A glycine at the end of a helix, the first of three in a row, is the most distinctive residue of this site. It has no side chain, which leaves its backbone open in a surface otherwise rich in glutamates and valines. The target is a DUF4258 domain-containing protein from Actinomycetota, possibly just one domain of it, and the binder is a 113-residue nanobody.

Target sequence: MVLTDHVFDKVRSIDMTLAEFEELLGGGAVIEEAAVDDGVKELVLIIEWTRPLHVVVVVDDIREEERIVTVYEPDKERWSADYKVRKP

Starting nanobody: QVQLQESGGGLVQPGGSLRLSCAASGTIFSLNEMGWYRQAPGKERELVASISPLGNTKYAESVEGRFTISRDNVKNTLYLQMNSLKPEDTAMYYCRDERRGSWGQGTQVTVSS

In silico complex, binder last:
Amino acid sequence: MVLTDHVFDKVRSIDMTLAEFEELLGGGAVIEEAAVDDGVKELVLIIEWTRPLHVVVVVDDIREEERIVTVYEPDKERWSADYKVRKP
Amino acid sequence: QVQLQESGGGLVQPGGSLRLSCAASGTIFSLNEMGWYRQAPGKERELVASISPLGNTKYAESVEGRFTISRDNVKNTLYLQMNSLKPEDTAMYYCRDERRGSWGQGTQVTVSS
């Protein structure tokens, strides 16, 4: 798992340890994916925290690692009630 | 594509033991929470055990103390050691990659005298 300082600060700002983040991400649901130059970009939904989270990751199967691009709480006005589908 | 292949099922007498395996490919196994589920005829599929990327385990009450889930992240293989088997453990057993929602085809476990 590869994190920037920005992402690390984001995780800490919601009172989540890195161990909790790794566990929740591993059990999260991939709701979108797309091929990119160095792997597969995934949007992962985490429901098992105090509020829903979206995590954007790039998974590199060759290096067997994931890079965390961003973490955010999905906007209910932009997402369906289950946070899986974008609203128009 | 995630591919999951279960093996190790079979027919055993009550009190016997079996070890199930699930070989995974098409995913970074070490990053994913993995689970064993079972489905008996006429019943809904239920969680039996799960194991997190860091090795934390959960068990259904009906199997706790008798079943042990484990993983080998080098071989990309999930295991279920089943001891003290009972007729009510009879079911098709499925491996699941919890992050991708992918299922294996299942392996039959039958506990009968």
């Amino acid at each position: 798992m590869v994190l920037t300082d920005h992402v690390f600060d984001k995780v800490r700002s919601i009172d989540m340890t890195l161990a909790e983040f790794e566990e929740l991400l591993g059990g999260g649901a991939v709701i979108e994916e797309a091929a990119v130059d160095d792997g597969v970009k995934e949007l992962v939904l985490i429901i098992e925290w105090t509020r829903p989270l979206h995590v954007v990751v790039v998974v590199d199967d060759i290096r067997e690692e994931e890079r965390i691009v961003t973490v955010y709480e999905p906007d209910k006005e932009r997402w369906s009630a289950d946070y899986k589908v974008r609203k128009p | 594509q995630v591919q999951l292949q279960e093996s190790g099922g079979g027919l055993v007498q009550p009190g016997g033991s079996l070890r199930l395996s699930c070989a995974a490919s098409g995913t970074i196994f070490s990053l994913n929470e993995m689970g064993w589920y079972r489905q008996a005829p006429g019943k809904e599929r239920e969680l039996v055990a799960s194991i997190s990327p860091l090795g934390n385990t959960k068990y259904a009450e009906s199997v706790e103390g008798r079943f042990t889930i484990s993983r080998d992240n080098v071989k990309n293989t999930l295991y279920l050691q089943m001891n003290s088997l009972k007729p009510e453990d009879t079911a098709m057993y499925y491996c699941r990659d919890e992050r991708r929602g992918s299922w294996g085809q299942g392996t039959q476990v039958t506990v009968s005298s």

Every structure here is computed, and every verdict on binding is inferred from those structures rather than measured. Residues are numbered sequentially along each chain, not by an antibody scheme.

At the start, the nanobody's CDR2 loop faces the helix carrying the target's A19, E22 and E23. CDR1 stretches from the target's G26 to the strands around V59 and E66, and CDR3 lies near the target's V30 and E42. Each step makes one or two swaps in the template, the best design so far, and is judged against it.

## Step 1: Lysine at 54

What does L54K do in CDR2?

Prediction: binding is essentially unchanged. Leucine lies against the target's A19, E22 and E23, with a backbone hydrogen bond to E23. Lysine gives up that bond and A19 but forms a salt bridge with E22, apparently an even trade. The template keeps leucine.

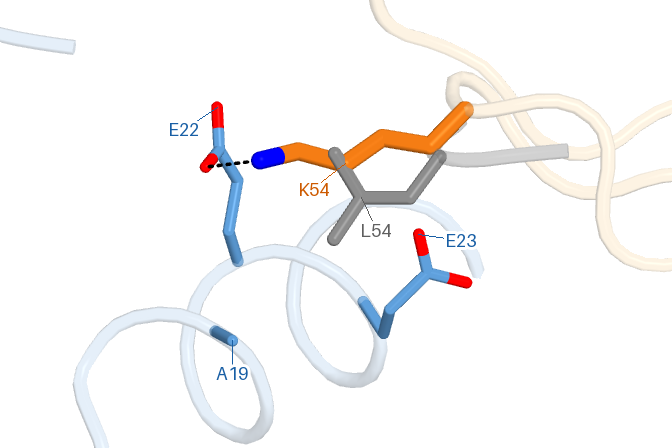
L54K beside the target's A19, E22 and E23, with the old side chain gray, the new one orange and target residues blue. Dashes in these pictures mark polar contacts in a single prediction; the text follows the consensus of the predictions, so the two can differ.

## Step 2: Proline and isoleucine

How does E33P+L54I fare?

Prediction: binding is reduced, and the variant cannot be placed reliably on the target. The binder's E33 normally rests on the target's G27 and forms a backbone-to-backbone hydrogen bond with G26. Proline lacks a backbone NH and could disturb this pairing, but isoleucine may also fit the helix poorly. Neither swap is kept.

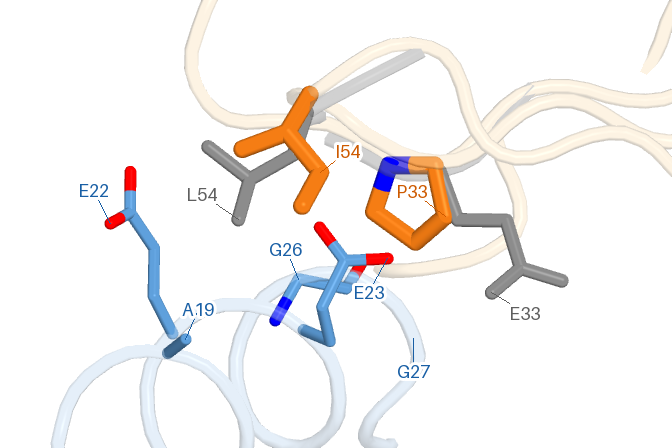
E33P+L54I laid onto the earlier pose, near the target's A19, E22, E23, G26 and G27.

## Step 3: Valine at 53

What happens with P53V in CDR2?

Prediction: binding is improved. Proline only grazes the target's E22, E23 and G26, whereas valine settles against G26. A small nonpolar side chain plausibly suits the exposed glycine backbone, and losing the proline ring may let the loop adjust. P53V joins the template.

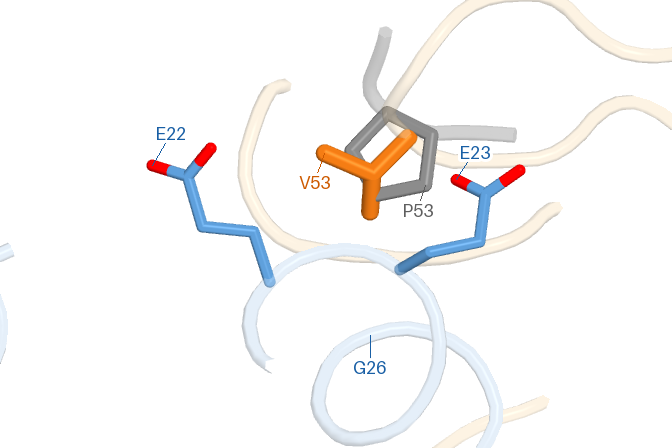
P53V with the target's E22, E23 and G26.

## Step 4: Lysine and tyrosine

What comes of S30K+L31Y in CDR1?

Prediction: the pair improves binding. Tyrosine keeps leucine's contact with the target's E66 and adds a hydrogen bond to the backbone of M1. Neither serine nor lysine at 30 touches the target consistently, though a positive charge could help near so acidic a surface. The two effects cannot be separated, and both swaps carry forward.

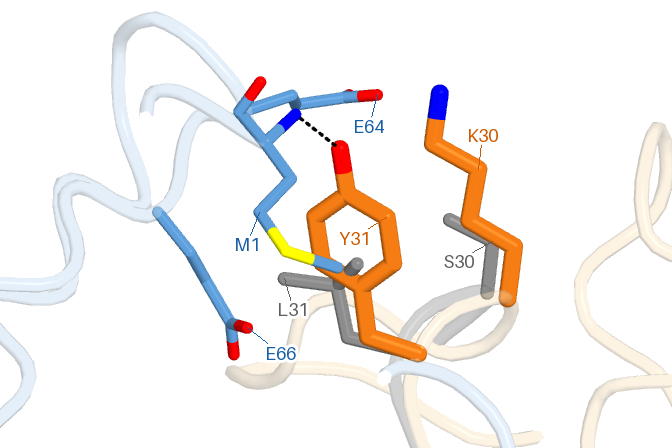
S30K+L31Y near the target's M1, E64 and E66.

## Step 5: Tyrosine at 99

How does CDR3 respond to R99Y?

Prediction: binding is sharply reduced, with no dependable binding pose. Arginine lies against the target's L25 and G26, pairs backbones with V30 and forms salt bridges with E42 and E66. Tyrosine has neither the charge nor the flexibility, which probably explains the loss. R99 stays.

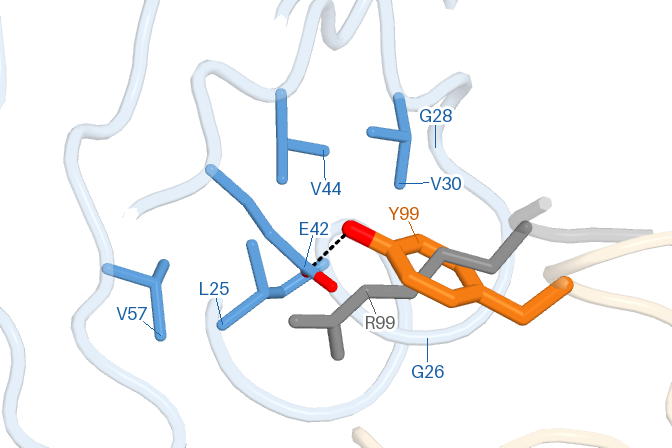
R99Y among the target's L25, G26, G28, V30, E42, V44 and V57.

## Step 6: Glutamine and tyrosine

Does N32Q+L54Y make a difference?

Prediction: binding stays about level. Glutamine at 32 only skims the target's G26, as asparagine does. Tyrosine at 54 preserves leucine's contacts with A19 and E23 and also touches and hydrogen bonds to E22. The extra bond brings no visible net gain, and the template stands.

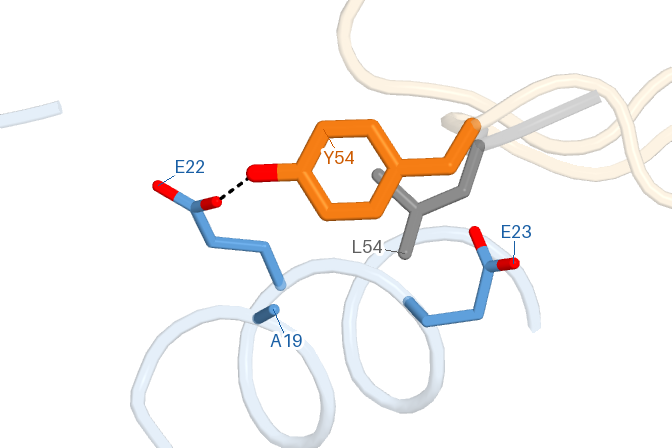
The L54Y swap of this pair, beside the target's A19, E22 and E23.

## Step 7: Asparagine and serine

What is the effect of I28N+R100S?

Prediction: a large reduction in binding, and the complex has no trustworthy arrangement. In the template, CDR1's I28 rests on the target's V59, E64 and E65, while CDR3's R100 forms a salt bridge with E42. The swaps remove a nonpolar surface and a charge together, so either or both could be responsible. Both are dropped.

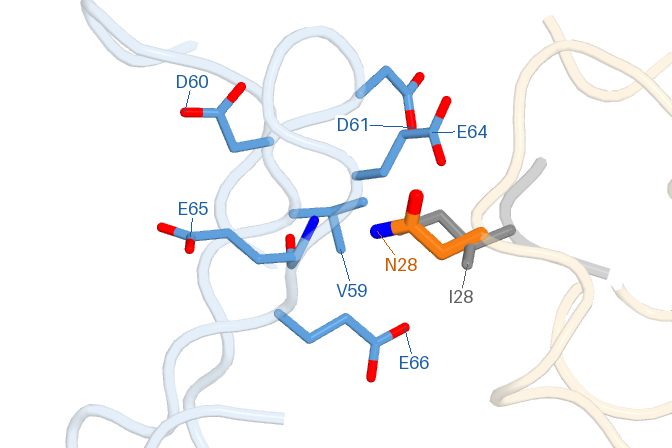
The I28N swap of this pair, near the target's V59, D60, D61, E64, E65 and E66.

## Step 8: Arginine at 52

Where does S52R leave CDR2?

Prediction: binding is reduced. Serine hydrogen bonds to the target's E23. Arginine merely leans on E23 and reaches over to form a salt bridge with E48. The new charge pair seems not to repay the lost short-range bond or the added bulk, so serine remains.

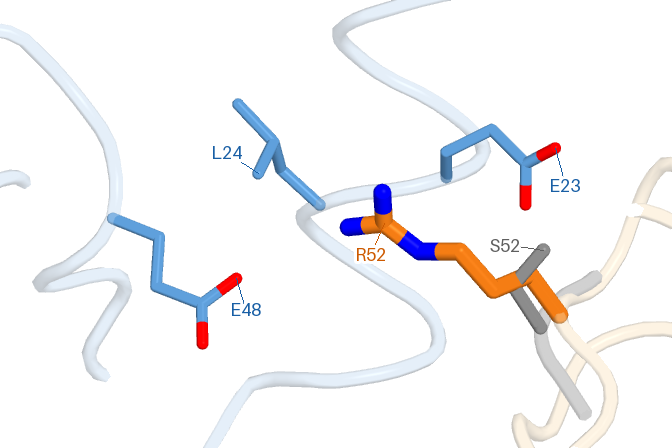
S52R with the target's E23, L24 and E48.

## Step 9: Threonine at 32

What does N32T change in CDR1?

Prediction: the swap improves binding. Both asparagine and threonine make only glancing contact with the target's G26, so the contacts do not explain the gain. Threonine's branched side chain might help shape the loop, but that is conjecture. N32T enters the template.

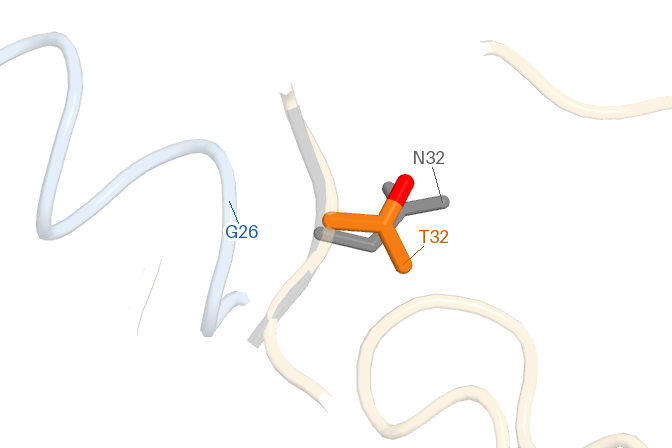
N32T next to the target's G26.

## Step 10: Valine and methionine

How does L54V+N56M turn out?

Prediction: binding is reduced. Valine at 54 keeps its contact and backbone bond with the target's E23 but no longer reaches A19. Methionine at 56 loses asparagine's hydrogen bond to E23 and hardly meets it at all. A glutamate likely prefers the polar partner, though neither swap is tested alone. The pair is discarded.

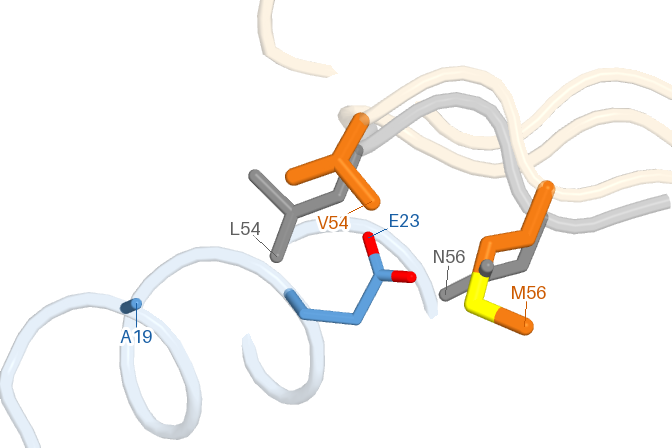
L54V+N56M beside the target's A19 and E23.

## Step 11: Leucine at 33

What follows from E33L in the binder?

Prediction: binding is more or less unchanged. Leucine keeps both the backbone bond to the target's G26 and the contact with G27, although the binder's V53 slips off G26. This suggests that position 33 works mainly through its backbone and does not need the charge. The template retains glutamate.

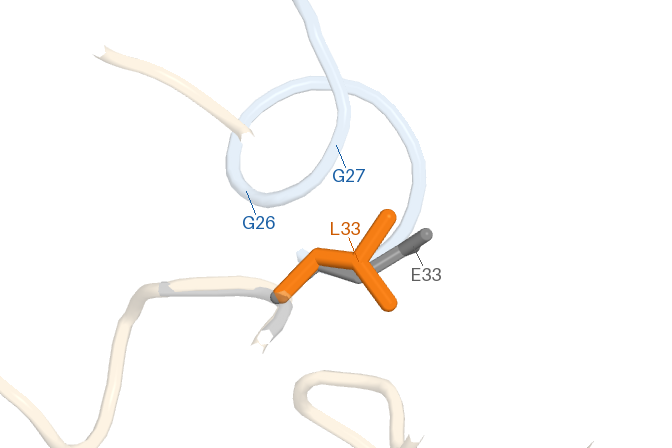
E33L against the target's G26 and G27.

## Step 12: Isoleucine at 57

Does T57I in CDR2 matter?

Prediction: no real change in binding. Neither threonine nor isoleucine makes lasting contact with the target, so the added nonpolar surface presumably has nothing to cover. The swap is not kept.

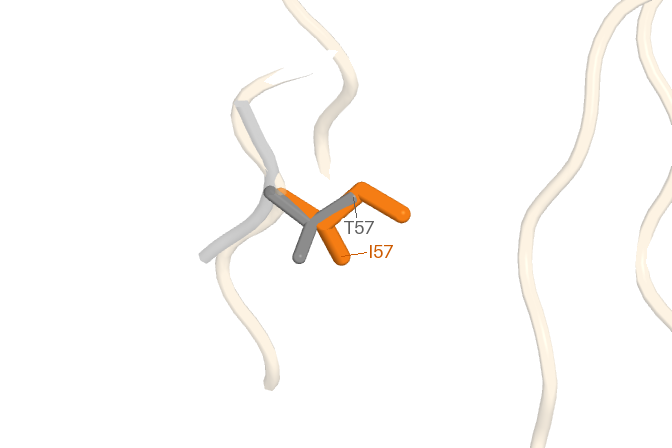
T57I, with no target residue close enough to be drawn.

## Step 13: Lysine at 28

How does I28K play out in CDR1?

Prediction: this swap reduces binding. Isoleucine fits against the target's V59, D61, E64 and E65. Lysine holds on only to V59 and forms no salt bridge despite the surrounding acids, while the binder's Y31 picks up a contact with E65. This patch appears to favor a compact nonpolar shape over an opposite charge. I28 stays.

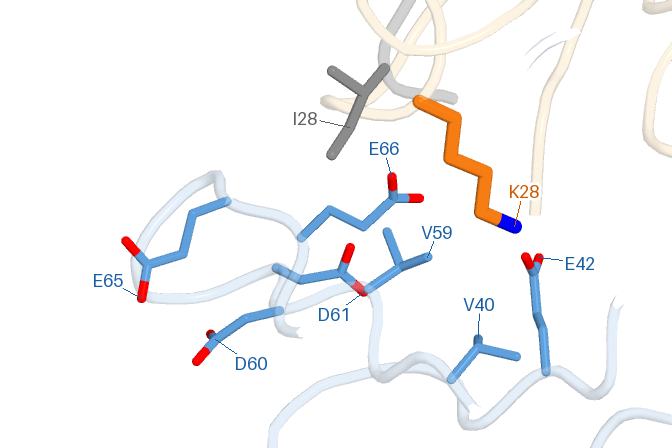
I28K amid the target's V40, E42, V59, D60, D61, E65 and E66.

## Step 14: Glutamine at 54

What about L54Q?

Prediction: binding holds roughly steady. Glutamine loses the target's A19 but keeps the contact and backbone bond with E23, implying that touching A19 is dispensable. Leucine stays in the template.

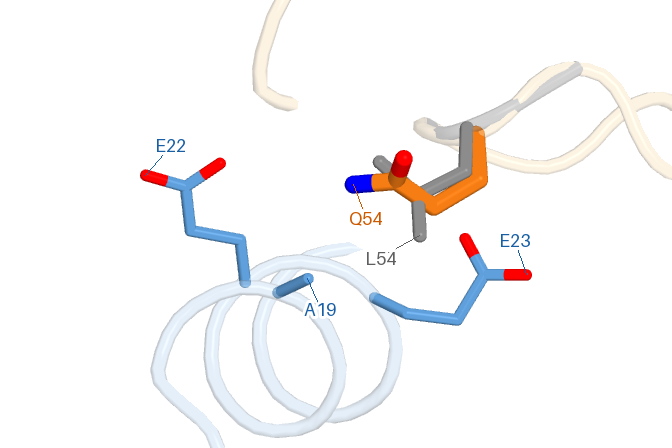
L54Q near the target's A19, E22 and E23.

## Step 15: Proline at 100

What does R100P do in CDR3?

Prediction: binding is greatly reduced. Arginine rests on the target's V30 and forms a salt bridge with E42, whereas proline finds no stable contact. The whole pose shifts, and the binder's I28 loses D61, E64 and E65. R100 probably helps orient the nanobody, though proline may also distort the loop. The swap is rejected.

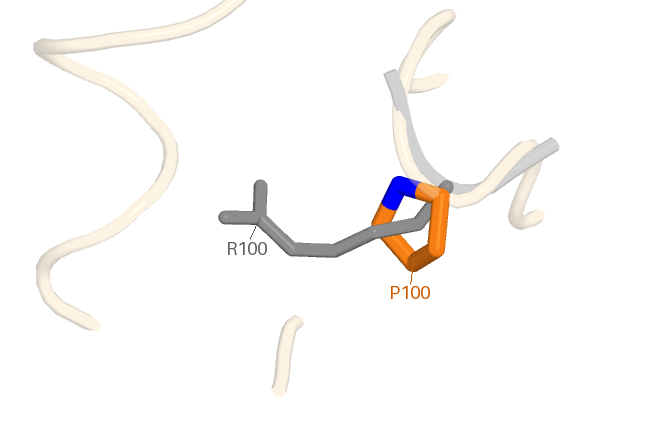
R100P, with the old binder laid onto the new pose and no target residue close enough to be drawn.

## Step 16: Tryptophan at 54

How does L54W compare?

Prediction: binding is about the same. Tryptophan retains leucine's contacts, touches the target's E22 and adds hydrogen bonds to E22 and the backbone of A19. The binder's S52 also nestles against E23. These additions yield no advantage, perhaps because bonds at an exposed edge only replace bonds to water. The template is left as it is.

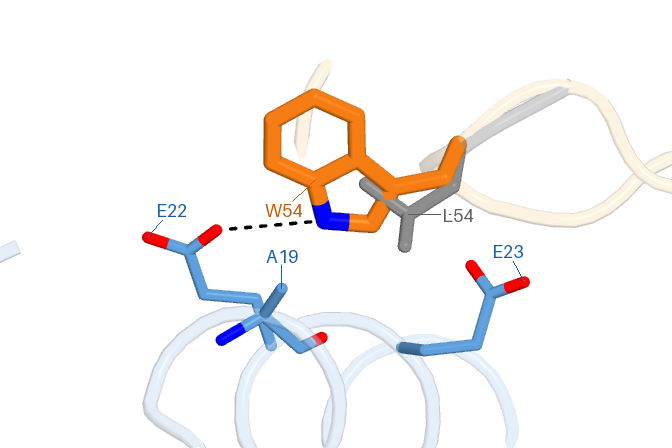
L54W alongside the target's A19, E22 and E23.

## What this target wants

The best design is the template from step 9, carrying S30K+L31Y+N32T+P53V. Its predicted binding is greatly improved over the start, and its interface is modelled with confidence.

Final nanobody: QVQLQESGGGLVQPGGSLRLSCAASGTIFKYTEMGWYRQAPGKERELVASISVLGNTKYAESVEGRFTISRDNVKNTLYLQMNSLKPEDTAMYYCRDERRGSWGQGTQVTVSS

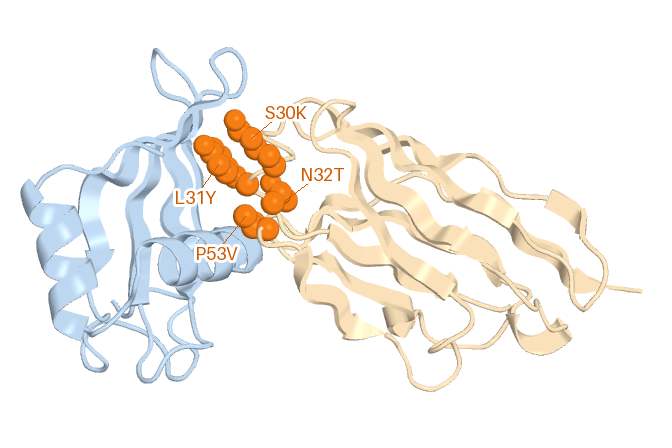
The whole final complex, with the target pale blue, the binder pale orange and side chains that differ from the start as orange spheres.

The predictions favor arginines at binder positions 99 and 100, both paired with the target's E42, and R99 with E66 as well. They favor a compact nonpolar residue at 28, over the target's V59, and small hydrogen bond donors facing E23: serine at 52 and probably asparagine at 56. Around the target's G26, they favor valine at 53, threonine at 32 and a backbone at 33 that can pair with the glycine. Tyrosine at 31 reaches the target's M1, but its benefit is seen only together with lysine at 30.

There is more freedom at binder position 54, where lysine, glutamine and tryptophan all match leucine in predicted binding, and at 57, which lies away from the interface. The computed results argue against replacing either CDR3 arginine and call for caution with proline at 33. They also discourage adding positive charge simply because the target is acidic: at 28 and 52, it displaces a closer fit and predicted binding is reduced.